Q: The target is the Co2+/Mg2+ efflux protein ApaG from a Marinimicrobia bacterium: MKNNVIITVKSKYLADKSLPQKSYFLFSYKVNILNKRADSVRLISRYWNIIDGDGNNEDIYGPGVVGQQPWIKKNERFEYTSYCPLKTPIGKMGGAFQMTKDEIEFFDVPILHFELAANQELN

The starting nanobody, numbered sequentially along its chain, is: EVQLVESGGGLVQPGGSLRLSCTASGMNSDLFQMGWYRQAPGNQRELAATILIDGDTEYADSVKGRFTISRDKNTVYLQMNSLKPEDTAVYYCHLQILIGYGIDYNYWGQGTQVTVSS

Backbone model:
């Protein structure tokens, strides 16, 4: 059975906080986690795989999200925004959340790679 | 060395107003966001309002139209109008500083009690 935890992500390029001439492109990403399971789940840790436009890879692991390890009840959403700098104006990001229903057994909820893209340049 | 100084809580009647403030100091970066979370007895800490690095605001559904978050440099304010008993909670200032590569630091204030009762 699929885990019935639905993760959607919306990204946005932050032009005013970016420095393209220094290869610094800042993106925000807004994560929405919807628990469609019959039980509550707790978010324990995050994994992010970040791939820039040159194909360089970065793997980030950390506890929780935004300083929290929230419980998410049946049909409840948890939403947060965080940030990702890239050295290129385009890249992608994906990974997984480690979750648990009972703090005894843990499972990963995959996050399919989503695009991070700055506004297109005029040629 | 990062410090958050909160003020503005208290006791108020239903329908009343309060304004919270939180001043952050000791950051090495201008890339940070600030907000307010709240925790009622028996509940986990939940978002009330946040103002993002780019200035966009986000609100919990339960406070939309009644609460307004604003920021002046390193100080964030939460104007709370039309307060209801269910707004009773400890309100925590939240600071998120971007470090890079999807890594951030998160800091929490000591919390300020807001009590709405007749």
């Amino acid at each position: 059975m699929k885990n019935n935890v639905i993760i959607t992500v919306k990204s946005k390029y932050l032009a005013d906080k970016s420095l393209p001439q220094k290869s610094y492109f800042l993106f925000s990403y807004k994560v929405n986690i919807l628990n469609k399971r019959a039980d509550s789940v707790r978010l324990i840790s995050r994994y992010w795989n970040i791939i820039d436009g040159d194909g360089n890879n970065e793997d980030i692991y950390g506890p929780g999200v935004v300083g929290q390890q929230p419980w998410i009840k049946k049909n409840e959403r948890f939403e947060y925004t965080s940030y990702c700098p890239l050295k290129t104006p385009i890249g992608k990001m994906g990974g997984a959340f480690q979750m648990t229903k009972d703090e005894i057994e843990f499972f990963d909820v995959p996050i399919l790679h989503f695009e991070l893209a700055a506004n297109q340049e005029l040629n | 060395e990062v410090q958050l100084v909160e003020s503005g809580g208290g006791l108020v009647q239903p329908g009343g107003s309060l304004r919270l403030s939180c001043t952050a100091s000791g950051m090495n970066s201008d890339l940070f966001q600030m907000g307010w979370y709240r925790q009622a007895p028996g509940n986990q800490r939940e978002l009330a309002a946040t103002i993002l690095i780019d200035g966009d605001t986000e609100y919990a559904d339960s406070v939309k139209g009644r609460f307004t978050i604003s920021r002046d440099k390193n100080t964030v304010y939460l104007q709370m109008n039309s307060l209801k008993p269910e707004d009773t909670a400890v309100y925590y200032c939240h600071l998120q500083i971007l470090i890079g590569y999807g890594i951030d630091y998160n800091y929490w204030g000591q919390g300020t009690q807001v009590t709405v009762s007749s």

A: All structures and binding outcomes here are computed predictions, not measurements.

Q: What does I53M/D104N do?

A: It gives a far poorer predicted binder. In the starting nanobody, CDR2's Ile53 rests against target Lys17 and Tyr83 and hydrogen-bonds to that tyrosine through its backbone, while CDR3's Asp104 bonds to target Ser82. The variant has no reliable pose, and neither swap can be blamed alone.

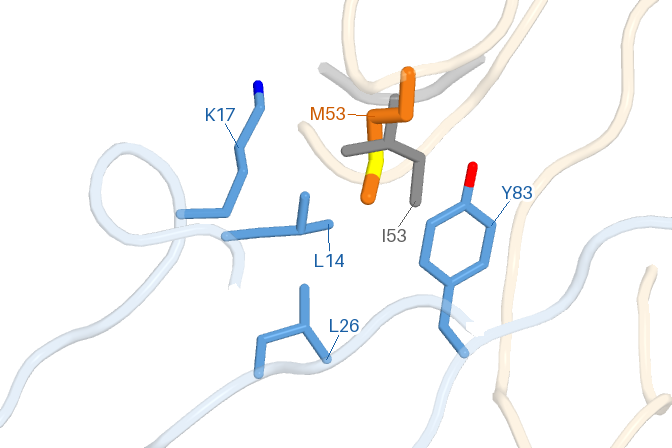
I53M is shown near target Leu14, Lys17, Leu26 and Tyr83, with the old side chain gray, the new one orange and target residues blue. These views use one predicted model apiece and draw its polar contacts as dashes; the text goes by what most predictions agree on, which may be fewer bonds.

Q: How about D56S/H94R?

A: The calculation strongly disfavors it. In CDR3, Arg94 reaches target Val66 and bonds to its backbone, where histidine only grazes it. In CDR2, however, Ser56 gives up aspartate's salt bridge to target Lys12, which may outweigh that gain.

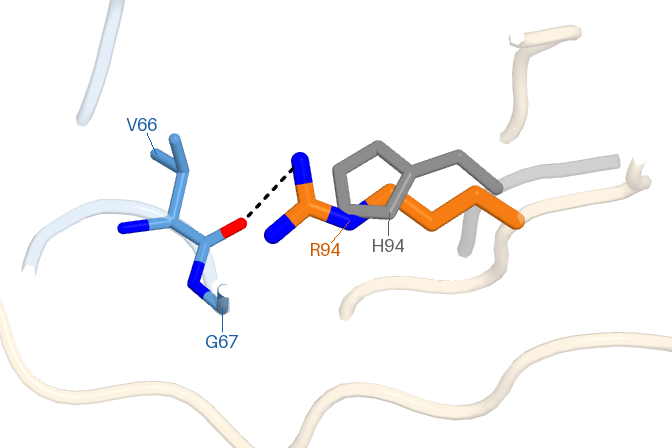
H94R is shown beside target Val66 and Gly67.

Q: And I53S/G102D?

A: This pair is predicted to be very harmful, with no dependable placement on the target. Serine lacks the hydrophobic bulk of binder Ile53, and aspartate puts a charge on CDR3 near target Tyr29, Ile60 and Tyr83. Either could be responsible.

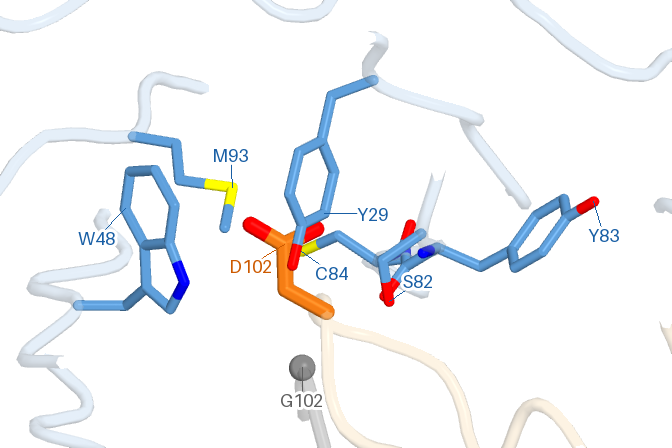
G102D, laid onto the earlier design's pose, appears among target Tyr29, Trp48, Ser82, Tyr83, Cys84 and Met93.

Q: What happens with L98M/I103V in CDR3?

A: It is predicted to be harmless but no improvement, so the start remains the best design so far. Met98 keeps leucine's contacts with target Leu26 and Tyr83 and adds Pro85, while Val103 still meets target Ile60. Similar hydrophobic side chains seem to do much the same job.

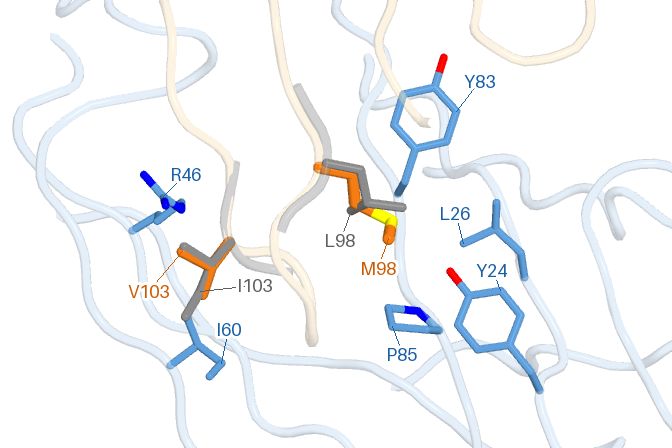
L98M/I103V is shown with target Tyr24, Leu26, Arg46, Ile60, Tyr83 and Pro85.

Q: How does I53D/G100L fare?

A: It is a much poorer predicted binder, and its pose is uncertain. Aspartate replaces the isoleucine lying against target Tyr83, while leucine enlarges a CDR3 glycine near target Pro85. Each design replacing binder Ile53 fares badly, suggesting that it matters, though a second swap is always present.

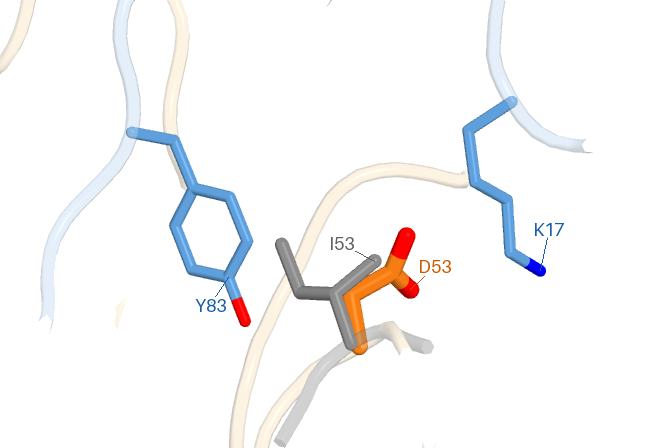
I53D appears next to target Lys17 and Tyr83.

Q: What about L98G/G102A?

A: The calculation favors it, making it the best design so far. Gly98 loses leucine's hold on target Leu26 and Tyr83. But Ala102, replacing a glycine with only glancing contacts, nestles against target Tyr29 and Trp48 and forms a backbone-to-backbone hydrogen bond with Tyr83. Binder Gln96 also bonds to the backbone of target Thr81. The new methyl plausibly fills a small aromatic hollow.

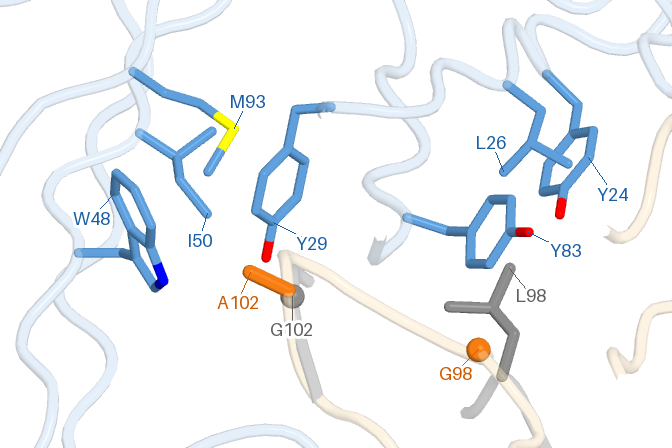
L98G/G102A is shown with target Tyr24, Leu26, Tyr29, Trp48, Ile50, Tyr83 and Met93.

Q: On that design, what does Y101K/I103Q do?

A: These CDR3 swaps are predicted to be helpful and are kept. Tyr101 lies against target Ile50, Glu58 and Ile60; lysine keeps Ile50, reaches Pro85 and forms a salt bridge with that glutamate. Its long hydrocarbon stem and charged tip appear to suit this mixed patch. Gln103 retains the contact with target Ile60, and binder Ala102 and Asp104 gain polar links to target Arg46.

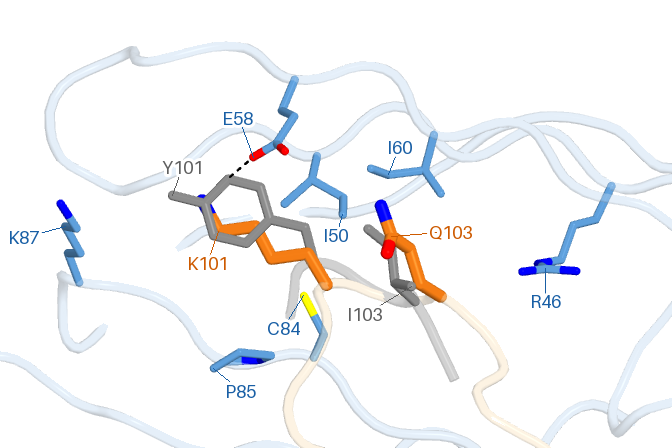
Y101K/I103Q appears with target Arg46, Ile50, Glu58, Ile60, Cys84, Pro85 and Lys87.

Q: And L52V/E58Q/N106L?

A: The result is a far poorer predicted binder. Beforehand, CDR2's Leu52 touches target Thr81, the binder's own Glu58 pairs with target Lys30 and bonds to Thr81, and CDR3's Asn106 lies along target Val66 and Gly67. Removing the glutamate's charge may be costly, but there is no trustworthy pose to confirm it.

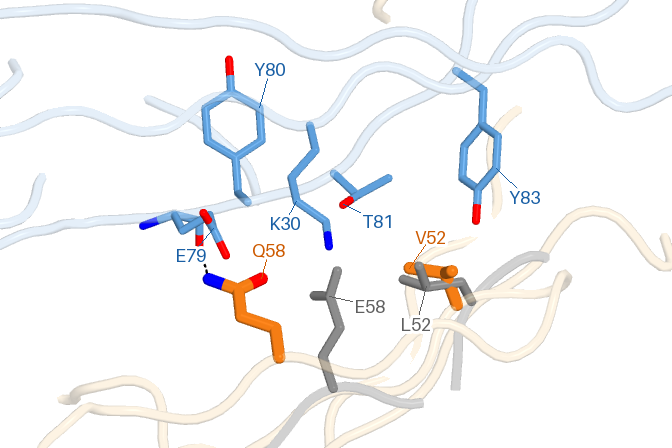
L52V/E58Q is shown near target Lys30, Glu79, Tyr80, Thr81 and Tyr83.

Q: What comes of Q96M/G98L/I99V in CDR3?

A: This is a better predicted binder and becomes the best design so far. Met96 trades glutamine's hydrogen bond, by now to target Ser82, for packing against Val66 and Tyr83. Restored Leu98 also meets target Tyr83, while Val99 loses a faint contact with target Pro85. Added hydrophobic cover around the tyrosine may explain the gain, despite binder Asp104 losing its salt bridge to target Arg46.

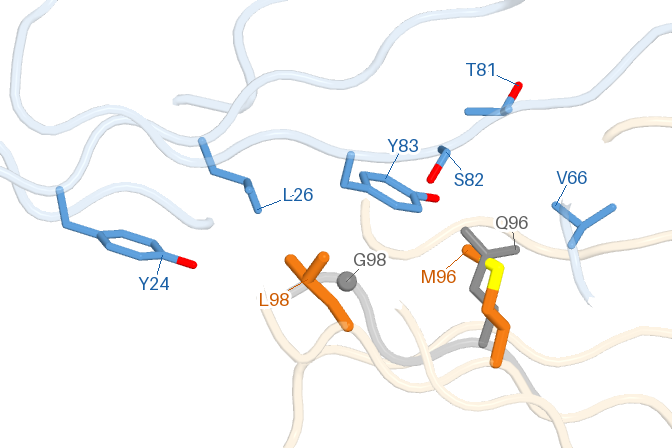
Q96M/G98L appears among target Tyr24, Leu26, Val66, Thr81, Ser82 and Tyr83.

Q: How does G100N/A102V compare?

A: It is disfavored by the calculation. Asn100, like glycine, only skims target Pro85. Val102 loses alanine's contact with target Trp48 and its backbone bonds to Arg46 and Tyr83, and neighboring binder residues lose packing too. Branched valine is probably too large for the space alanine occupies.

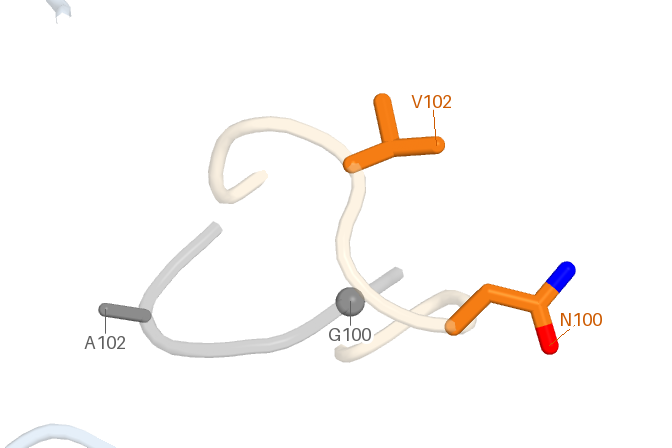
G100N/A102V is shown with the old binder laid onto the new pose and no target residue close enough to draw.

Q: What about L98D/Q103E?

A: Together they are predicted to be harmful. Asp98 still touches target Tyr83 and Glu103 target Ile60, but binder Lys101 shifts from target Ile50, Cys84 and Pro85 toward Ile60. Charged groups shed water reluctantly, which may make them poor partners for these largely nonpolar surfaces.

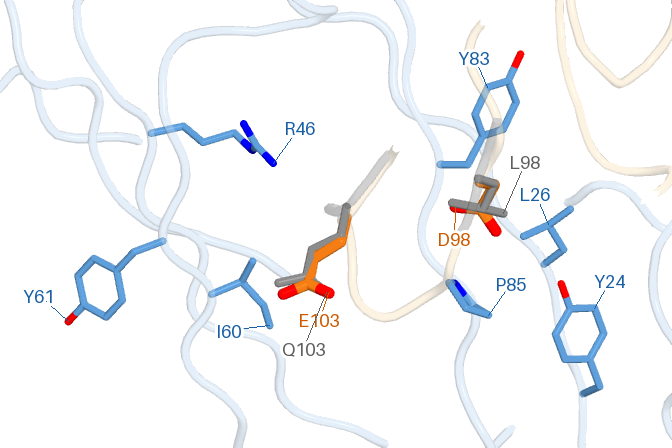
L98D/Q103E is shown with target Tyr24, Leu26, Arg46, Ile60, Tyr61, Tyr83 and Pro85.

Q: And D54E/G100T?

A: That design is a poorer predicted binder. In CDR2, Glu54 preserves aspartate's salt bridge to target Lys12 and its contact with Leu14, and Thr100 stays as peripheral as glycine. Binder Lys101 loses some packing against target Glu58, but the contacts offer no clear explanation.

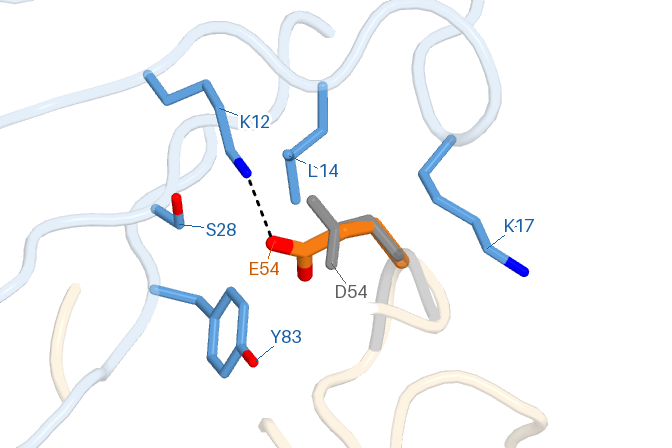
D54E appears near target Lys12, Leu14, Lys17, Ser28 and Tyr83.

Q: What does L52V/E58T/H94Y do?

A: The calculation disfavors it. Val52 still meets target Thr81, and Tyr94 gains packing and a hydrogen bond at target Val66. Yet Thr58, shorter and neutral, loses glutamate's links to target Lys30 and Thr81, which seems the likeliest cost.

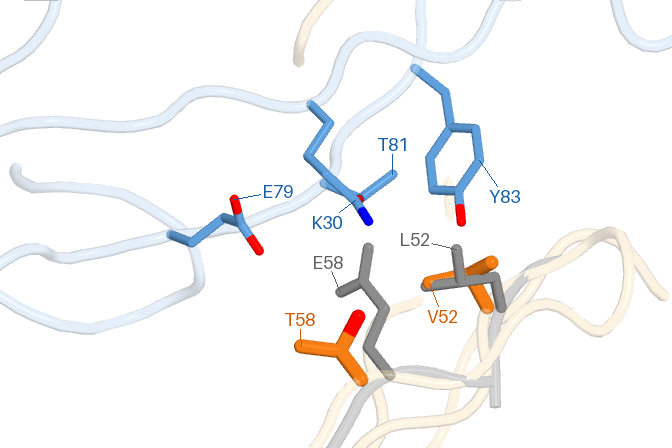
L52V/E58T is shown beside target Lys30, Glu79, Thr81 and Tyr83.

Q: How about L31I/N106E?

A: The pair is predicted to be harmful. In CDR1, Ile31 loses leucine's already faint contacts with target Lys17, Tyr24 and Leu26. Glu106 stays against target Val66 and Gly67, while framework Trp108 parts from target Gln68. A charge without a partner beside this target loop may be unwelcome, though the evidence is thin.

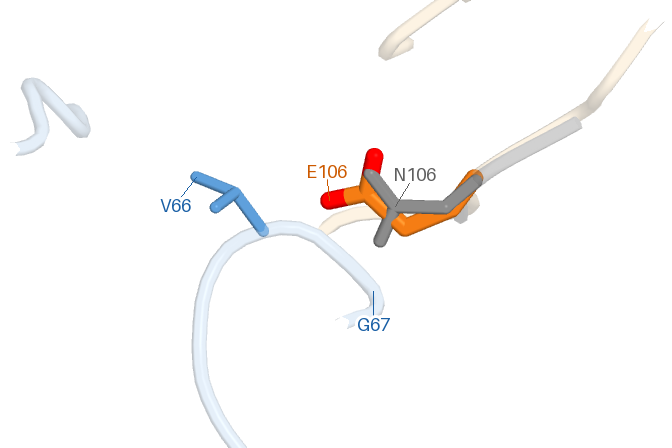
N106E appears alongside target Val66 and Gly67.

Q: What happens with Q33L/E58Y/D104L?

A: It is strongly disfavored by the calculation. CDR1's Leu33 cannot make glutamine's hydrogen bond to target Tyr83, and Tyr58 only brushes target Lys30 and Thr81, without the salt bridge. Leu104 remains marginal, like the aspartate it replaces, and binder Met96 loses target Tyr83. The missing polar bonds probably contribute.

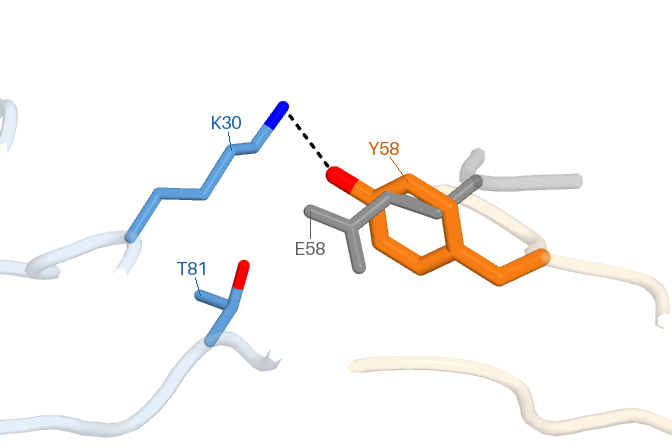
E58Y in the binder is shown near target Lys30 and Thr81.

Q: Which design is best overall?

A: The one carrying Q96M/I99V/Y101K/G102A/I103Q, with Leu98 back as it began. It is a far better predicted binder than the start, with a confidently modelled interface: EVQLVESGGGLVQPGGSLRLSCTASGMNSDLFQMGWYRQAPGNQRELAATILIDGDTEYADSVKGRFTISRDKNTVYLQMNSLKPEDTAVYYCHLMILVGKAQDYNYWGQGTQVTVSS

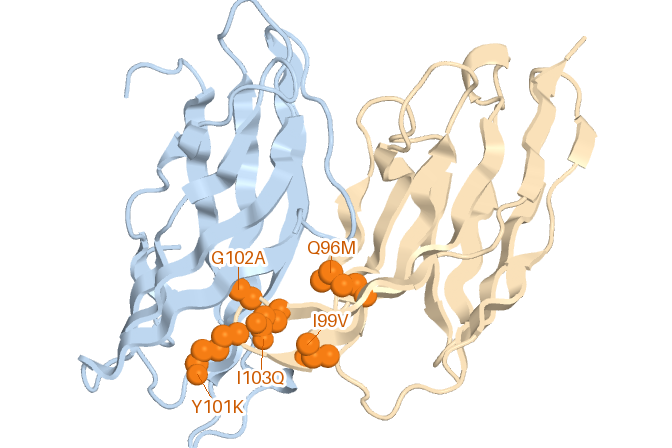
The final complex shows the target in pale blue, the binder in pale orange and side chains that differ from the start as orange spheres.

Q: What does this target want from a binder?

A: The predictions favor surrounding target Tyr83 with hydrophobic side chains at binder positions 53, 96 and 98, plus a hydrogen bond from Gln33. In CDR3 they favor a small alanine at 102 beside target Trp48, and a lysine at 101 reaching target Glu58. In CDR2 they favor keeping Asp54 and Asp56 opposite target Lys12, and binder Glu58 opposite target Lys30. Binder Asn106 and framework Tyr37, Gln44, Arg45 and Trp108 line the target loop from Val66 to Trp71.

They disfavor designs that replace binder Ile53, remove the CDR2 salt bridges, enlarge Gly100, exceed alanine's size at 102, or put acids at 98, 103 or 106. Because the swaps always come in groups, each single-position preference remains an inference.